The surface we are looking at belongs to ThiS, a thiamine biosynthesis protein from Acidobacteriota. Our binder, an antibody Fv, covers a stretch of strands and neighbouring loops where hydrophobic side chains lie among glutamates, arginines and a lysine. Every structure and binding effect here is computed, and none has been measured.

Here is the target: MQHATESTFRIVVNGESREVRAGETIAGLVRTLELDPGRLAIELDRRIVKRTAWAATALSEGARLEIVQFVGGG

And here is our starting design: VH: QITLKESGPTLVKPTQTLTLTCTVSGFSLTNAYIHWIRQPPGKALEWLGVISIRGYTDYNAAFMSRLTITKDNSKNQVVLTMNNMDPVDTATYYCARFNVVTFSFDYWGQGTLVTVSS VL: DIQMTQSPSSLSASVGDRVTITCKASQDINADLAWYQQKPGKAPKLLIYDASNLQTGVPDRFSGSGYGTDFTFTISSLQPEDIATYFCQQYKPYPWTFGQGTKLEIK

Here is the predicted structure of the unmutated complex.
């Protein structure tokens, strides 16, 4: 591996553990997961976080996210 | 067609437990958020709580000691249980779908009036 | 909890009039506000989300504006079918809270 990684921590996304880089935000995670931000709902620690707040929302060790991806609106 | 429908008793005596069932159609509970909201006669709507796609709940602190929301994805049902009913709990109870794009409640059940009296 | 205060509590207007309803939040809610229409005996219907975005299928005579704590809902030309109670709802922090409503009647 050619990557220089300073530090990482673990979060839980939809019940599954995942490593993220220190300083990671919800917006950064959405990009890393290659998800369409216009079709998601995200809860952080059981609280829904509106899309406009994702870039300002930093993740912490042990954070629990629920990400719901929609393919056909209702 | 997307629908939600509340069902359960319309009259409950003080101290009894209310159980209401929200039956949904036209979408899957595996990727939808269902909230319970009530409206006392002539008063503002009150948000009670939500159940997430994974079954996690969040409740209004004013009710959380006596409120439980559960769901059964295979039956398309979300169940509200509220213990120790009191006449002040008389209200129309709604279940509603939260739309994550509009960030608002886009589909509501028709509501069911629950009267709490002796 | 964030209190949502609407003004006025009731309103009587003529067909064709411009109607304005205000909603004030007790704390900054950015633009995390929706407007609903509720007719007697019916569930609420979403009209406006994110303070100013018109829901699909809602006539464009309905509009909304505001940011922070002060929000306005407008019907540009009142129609007979607009008789209803209108209320705002904030969705920034839990518990999500609703305004007490404005009852709109036609003269």
């Amino acid at each position: 591996m050619q990557h220089a990684t300073e530090s990482t921590f673990r979060i839980v996304v939809n019940g599954e553990s995942r490593e993220v880089r220190a300083g990671e935000t919800i917006a950064g995670l959405v990009r890393t997961l290659e998800l369409d931000p216009g079709r998601l709902a995200i809860e952080l620690d059981r609280r829904i976080v509106k899309r406009t707040a994702w870039a300002a929302t930093a993740l912490s060790e042990g954070a629990r996210l629920e990400i719901v991806q929609f393919v056909g609106g209702g | 067609q997307i629908t939600l429908k509340e069902s359960g008793p319309t009259l409950v005596k003080p101290t009894q437990t209310l159980t209401l069932t929200c039956t949904v159609s036209g979408f899957s509970l595996t990727n939808a958020y269902i909230h319970w909201i009530r409206q006392p006669p002539g008063k503002a709507l009150e948000w009670l709580g939500v159940i997430s796609i994974r079954g996690y709940t969040d409740y209004n602190a004013a009710f959380m000691s006596r409120l439980t929301i559960t769901k059964d994805n295979s039956k398309n049902q979300v169940v509200l249980t509220m213990n120790n009913m009191d006449p002040v709990d008389t209200a129309t109870y709604y279940c509603a779908r939260f739309n994550v794009v509009t960030f608002s409640f886009d589909y509501w059940g028709q509501g069911t009036l629950v009267t709490v009296s002796s | 909890d964030i209190q949502m205060t609407q003004s006025p509590s009731s309103l009587s207007a003529s067909v064709g009039d411009r109607v304005t309803i205000t909603c004030k939040a007790s704390q900054d809610i950015n633009a995390d506000l929706a407007w609903y229409q509720q007719k007697p005996g019916k569930a609420p219907k979403l009209l406006i989300y994110d303070a100013s975005n018109l829901q699909t299928g809602v006539p464009d005579r309905f509009s909304g504006s505001g940011y922070g704590t002060d929000f306005t809902f407008t019907i540009s030309s009142l129609q007979p079918e607009d008789i209803a109670t209108y209320f705002c709802q904030q969705y920034k922090p839990y518990p999500w809270t609703f305004g007490q409503g404005t009852k709109l009647e036609i003269k």

Numbering is sequential along each chain and follows no antibody scheme. Binder residues carry the label VH or VL, and all others belong to the target.

At the start, VH Ile53, Phe98, Val100 and Phe103 cover the target's hydrophobic Ala41, Ile48, Val68 and Phe70, while VH Tyr33 rests against Glu43. Salt bridges join VH Arg54 to Glu66, VH Asp58 to Arg47, and VL Asp32 and Asp50 to Lys50.

## Mutant 1

We begin with glycine in place of VH Tyr33 and arginine in place of VH Phe103. Predicted engagement with the target fades. The CDR-H1 tyrosine lay against Glu43, and the CDR-H3 phenylalanine against Ile48 and Lys50. The mutant cannot be placed reliably, so its contacts are unknown, and either lost ring could be responsible.

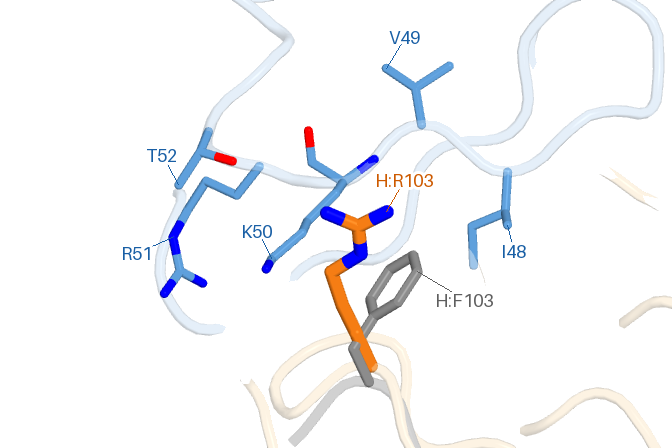
Arginine (orange) in place of VH Phe103 (gray), laid onto the earlier design's pose, with target Ile48 through Thr52 in blue. Here and below, any dashes link polar atoms that lie close in one sampled model; only those that persist from model to model count as bonds in the text.

## Mutant 2

Next come histidine in place of VH Arg54 and aspartate in place of VL Tyr91. Predicted affinity improves. In CDR-H2, histidine gives up the salt bridge to Glu66 but stays against that residue. In CDR-L3, the tyrosine only grazed Lys50, whereas aspartate pairs with its charge. VH Ile53 also gains contact with Phe70. The new salt bridge is a plausible cause, though we cannot separate the substitutions. Both go forward.

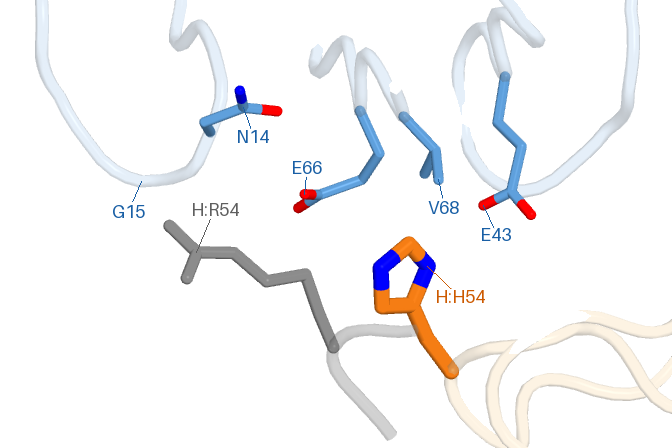
Histidine in place of VH Arg54, near target Glu43, Glu66 and Val68.

## Mutant 3

With serine in place of VH Thr30, computed binding is about level with the running best. Neither side chain at this CDR-H1 position holds a lasting contact with the target, which probably explains the indifference, even though VH Ile53 slips off Phe70. We keep threonine.

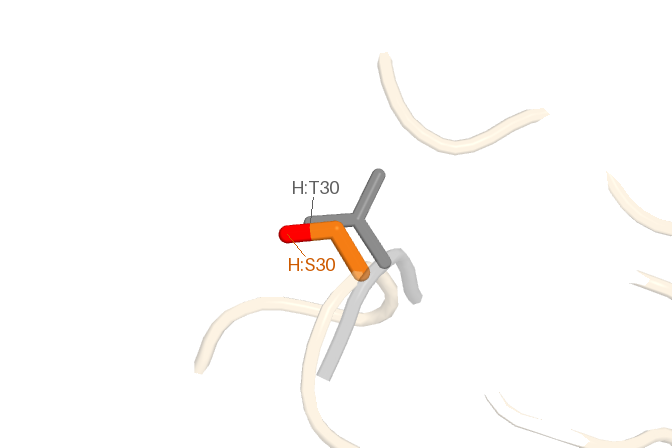
Serine in place of VH Thr30, with no target residue close enough to draw.

## Mutant 4

Now take phenylalanine in place of VH Tyr33 and serine in place of VH Val101. Engagement is expected to weaken. In the running best, the tyrosine touches Glu43 and Ile48 and hydrogen-bonds to the glutamate, while the CDR-H3 valine has no stable partner. Phenylalanine lacks the hydroxyl for that bond, a tempting explanation, but with paired substitutions and no dependable pose it remains a guess.

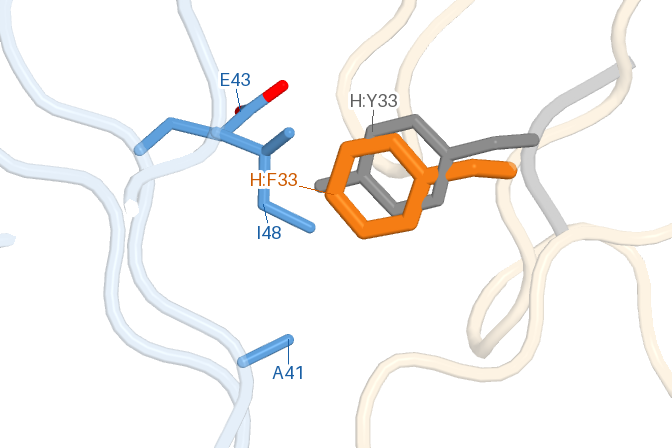
Phenylalanine in place of VH Tyr33, near target Ala41, Glu43 and Ile48.

## Mutant 5

What about lysine in place of VH Tyr33, on its own? Predicted affinity is greatly reduced. You might expect lysine to suit Glu43, yet no trustworthy pose emerges. A flexible, charged chain seems a poor replacement for a ring that both covers Ile48 and presents a hydroxyl to the glutamate.

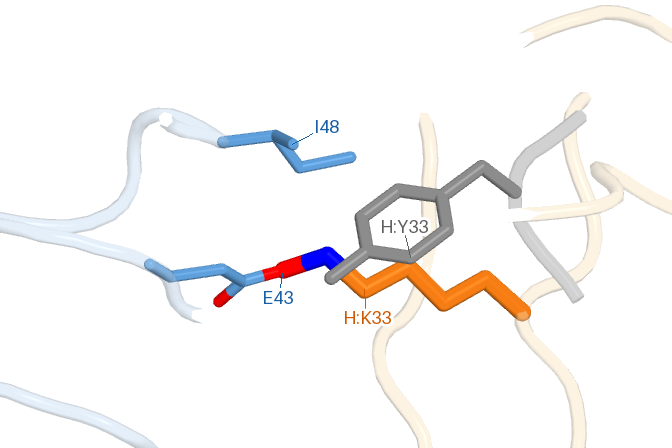
Lysine in place of VH Tyr33, near target Glu43 and Ile48.

## Mutant 6

Proline in place of VH Tyr56 takes modelled binding below the running best. The CDR-H2 tyrosine lay against Arg46, which proline scarcely reaches. VH Thr57 gains a backbone hydrogen bond to Arg46, and VH Tyr33 picks up Ala41, but these apparently do not compensate. Aromatic faces suit arginine's flat, charged end, so the missing ring may be the cost.

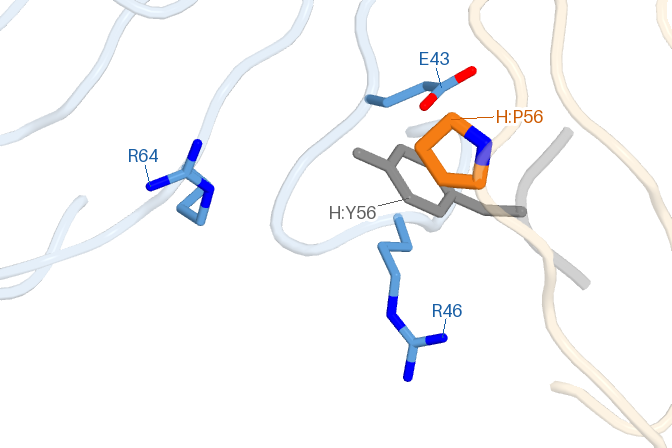
Proline in place of VH Tyr56, near target Glu43, Arg46 and Arg64.

## Mutant 7

With aspartate in place of VH Asn99, predicted engagement intensifies. The CDR-H3 asparagine hydrogen-bonded to the backbone of Gly74. Aspartate has no persistent contact, and VH Val100 loses its touch on Ile48, so the contacts do not explain the gain. The aspartate joins the running best.

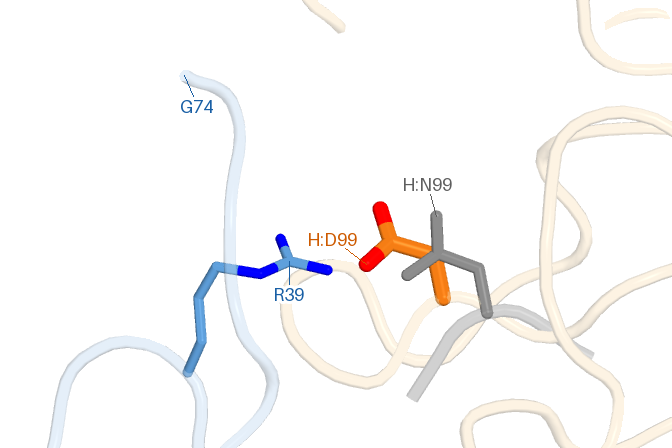
Aspartate in place of VH Asn99, with target Arg39 and Gly74.

## Mutant 8

Here we have serine in place of VH Asn31 and tyrosine in place of VH Phe103. Computed affinity drops sharply. The CDR-H1 asparagine rested on Phe70, which serine merely brushes. Tyrosine keeps the phenylalanine's contact with Lys50 but loses Ile48, and the salt bridge from VL Asp50 to Lys50 disappears. Poorer packing and charge pairing may both contribute, and neither substitution can be singled out.

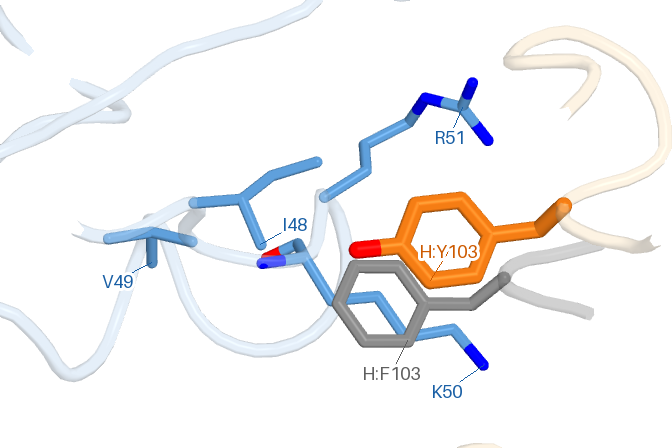
Tyrosine in place of VH Phe103, beside target Ile48 through Arg51.

## Mutant 9

Valine in place of VH Phe98, together with arginine in place of VL Tyr94, puts predicted binding far below the running best. The CDR-H3 phenylalanine sat against Ile48, and the CDR-L3 tyrosine skimmed Arg47 and Ile48. The mutant's placement is uncertain. Valine may be too short, or the new arginine may be repelled by Arg47.

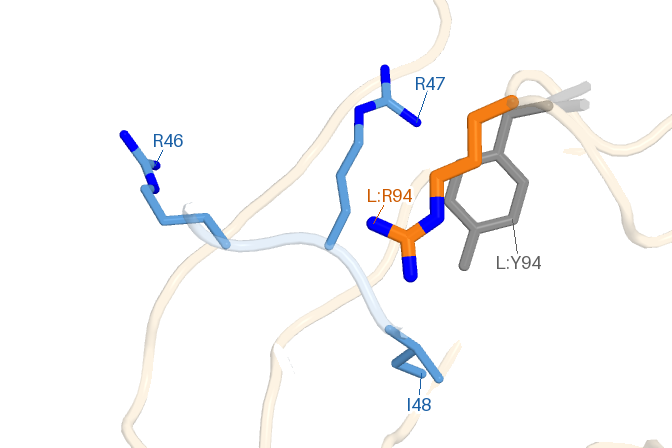
Arginine in place of VL Tyr94, near target Arg46, Arg47 and Ile48.

## Mutant 10

Now consider leucine in place of VH Asn31 and phenylalanine in place of VH Val101. Modelled engagement strengthens. Leucine only brushes Val68 and Phe70, where asparagine sat against Phe70. But while valine hardly reached Gly38 and Arg39, the new ring settles against Arg39 and Phe70, and VH Val100 regains Ile48. The ring looks the likelier contributor, since arginine and phenylalanine both make good partners for it, but it is not tested alone. We carry both substitutions forward.

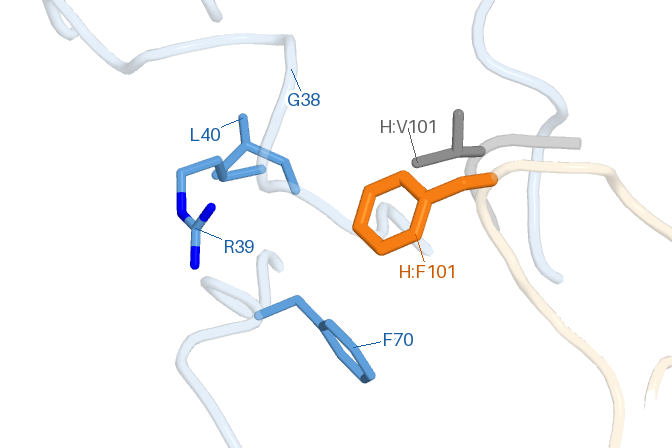
Phenylalanine in place of VH Val101, near target Gly38, Arg39 and Phe70.

## Mutant 11

After histidine in place of VH Phe27 and arginine in place of VH Tyr33, expected affinity is much reduced. The first substitution, in CDR-H1, removes only a faint contact with Gly74. The second trades the hydrogen bond and packing at Glu43 for a salt bridge, while still touching Ile48. Charge pairing may not replace the ring's fit, though the histidine could share the blame.

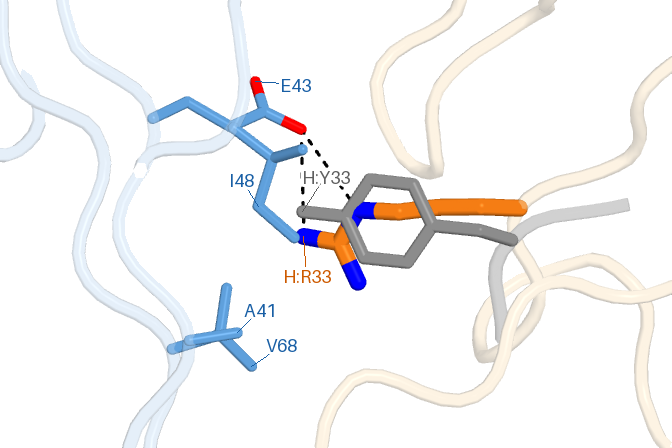
Arginine in place of VH Tyr33, near target Ala41, Glu43, Ile48 and Val68.

## Mutant 12

With tryptophan in place of VH Tyr56 and tyrosine in place of VH Phe103, computed binding is down against the running best. Tryptophan preserves the contact with Arg46. The new tyrosine retains Ile48 and Lys50, and adds a hydrogen bond to the Ile48 backbone. These contacts leave the decline unexplained, although both mutants carrying this tyrosine fare worse.

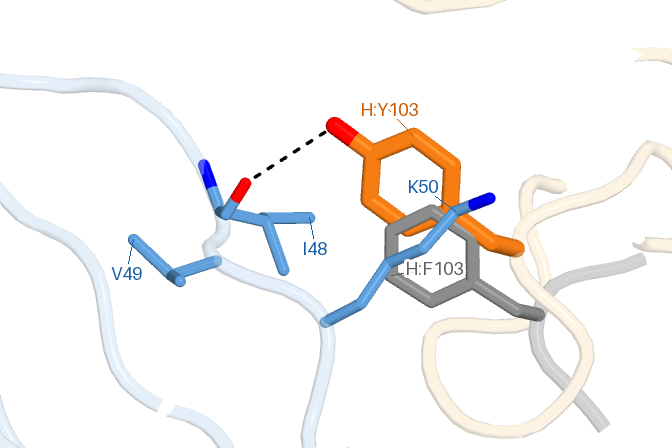
Tyrosine in place of VH Phe103, beside target Ile48, Val49 and Lys50.

## Mutant 13

We turn to methionine in place of VH Phe27 and tyrosine in place of VH Arg97. Predicted engagement remains about steady. The original residues, in CDR-H1 and CDR-H3, only graze Gly74, and their replacements find no lasting partner. Those glancing contacts with the target's tail seem to matter little. The running best stays as it is.

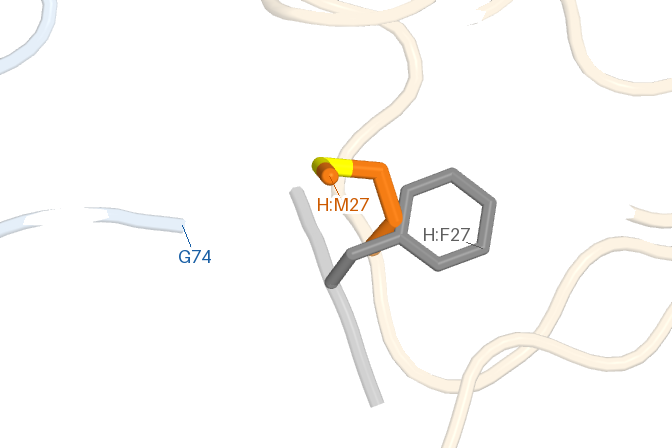
Methionine in place of VH Phe27, with target Gly74.

## Mutant 14

After leucine in place of VH Phe98, modelled affinity is improved. By now the phenylalanine touches Ile48 only lightly, and leucine does the same, while VH Phe101 gains contact with Gly38. Perhaps leucine lets CDR-H3 settle better while keeping a reach that the valine of mutant 9 lacked. We keep the leucine.

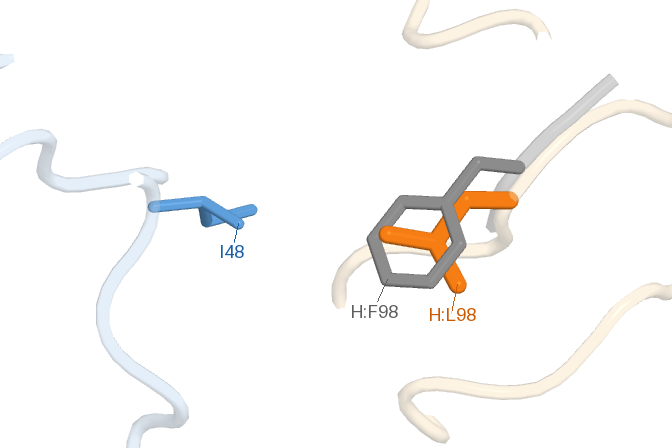
Leucine in place of VH Phe98, beside target Ile48.

## Mutant 15

Valine in place of VH Tyr33, with arginine in place of VH Phe103, leaves predicted binding far below the running best. Valine keeps Ile48 but lets go of Glu43. Arginine still lies against Ile48 and Lys50 and hydrogen-bonds to the Ile48 backbone, but brings positive charge close to the lysine.

Elsewhere, VH His54 loses a hydrogen bond to Glu43 and VH Phe101 leaves Gly38 and Arg39, although VH Ile53 gains Glu43 and VH Leu31 gains Phe70. Repulsion and the missing tyrosine are both plausible causes.

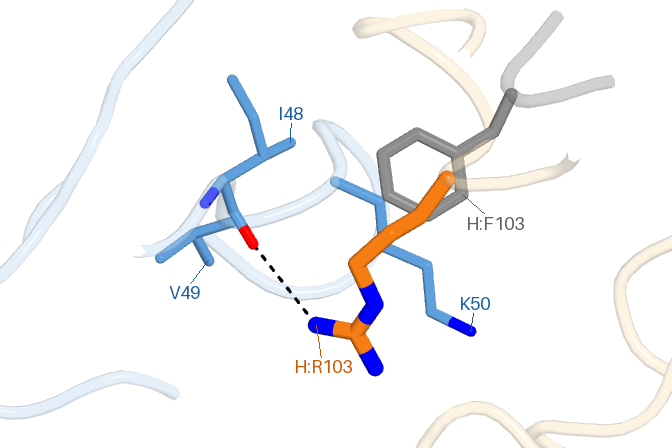
Arginine in place of VH Phe103, beside target Ile48, Val49 and Lys50.

## Mutant 16

Take arginine in place of VH Tyr33 by itself. Computed engagement fades steeply. Arginine again replaces the tyrosine's hydrogen bond with a salt bridge to Glu43 and keeps Ile48, but the binder shifts. VH His54 loses its bond to Glu43, VH Phe101 leaves Gly38, and VL Asp32 no longer lies snugly against Lys50. As with lysine, opposite charge appears unable to make up for the tyrosine's shape.

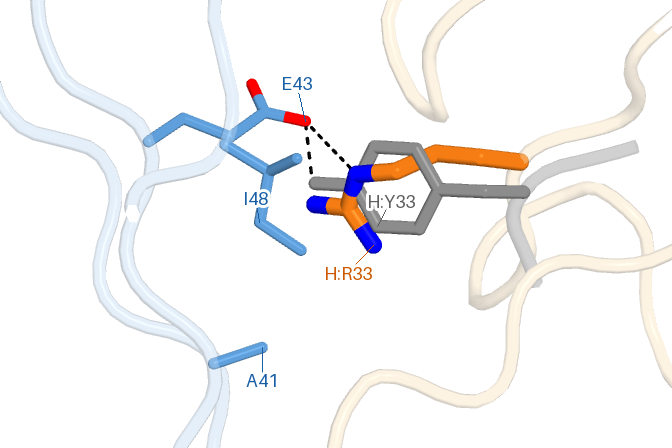
Arginine in place of VH Tyr33, near target Ala41, Glu43 and Ile48.

## The design and its lessons

The overall best is mutant 14, predicted to bind far better than the start, with moderate confidence in its modelled interface. It carries the new VH Leu31, His54, Leu98, Asp99 and Phe101, along with VL Asp91.

Here is its sequence: VH: QITLKESGPTLVKPTQTLTLTCTVSGFSLTLAYIHWIRQPPGKALEWLGVISIHGYTDYNAAFMSRLTITKDNSKNQVVLTMNNMDPVDTATYYCARLDVFTFSFDYWGQGTLVTVSS VL: DIQMTQSPSSLSASVGDRVTITCKASQDINADLAWYQQKPGKAPKLLIYDASNLQTGVPDRFSGSGYGTDFTFTISSLQPEDIATYFCQQDKPYPWTFGQGTKLEIK

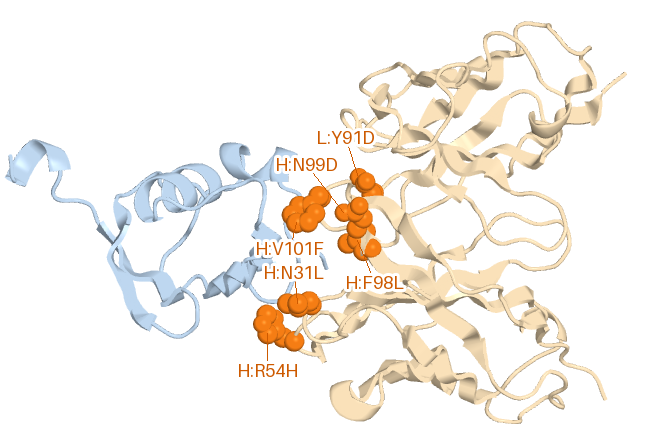
The final complex, with the target pale blue, the binder pale orange and side chains that differ from the start as orange spheres.

So what does this target want? The predictions favor tyrosine at VH 33, covering Ile48 and hydrogen-bonding to Glu43, with VH His54 also bonding to that glutamate. They favor hydrophobic side chains in CDR-H3: VH Val100 against Ala41, Ile48 and Phe70, VH Phe101 against Gly38, Arg39 and Phe70, and VH Phe103 against Ile48 and Lys50. VH Leu98 and Asp99 each help despite little direct contact.

Around that core, they favor VL Asp32, Asp50 and Asp91 gathered at Lys50, VH Asp58 paired with Arg47, and an aromatic ring at VH 56 against Arg46. They argue against proline at VH 56 and, from paired substitutions only, against arginine or tyrosine at VH 103. Most consistently, they argue against replacing VH Tyr33, even when the replacement offers a salt bridge.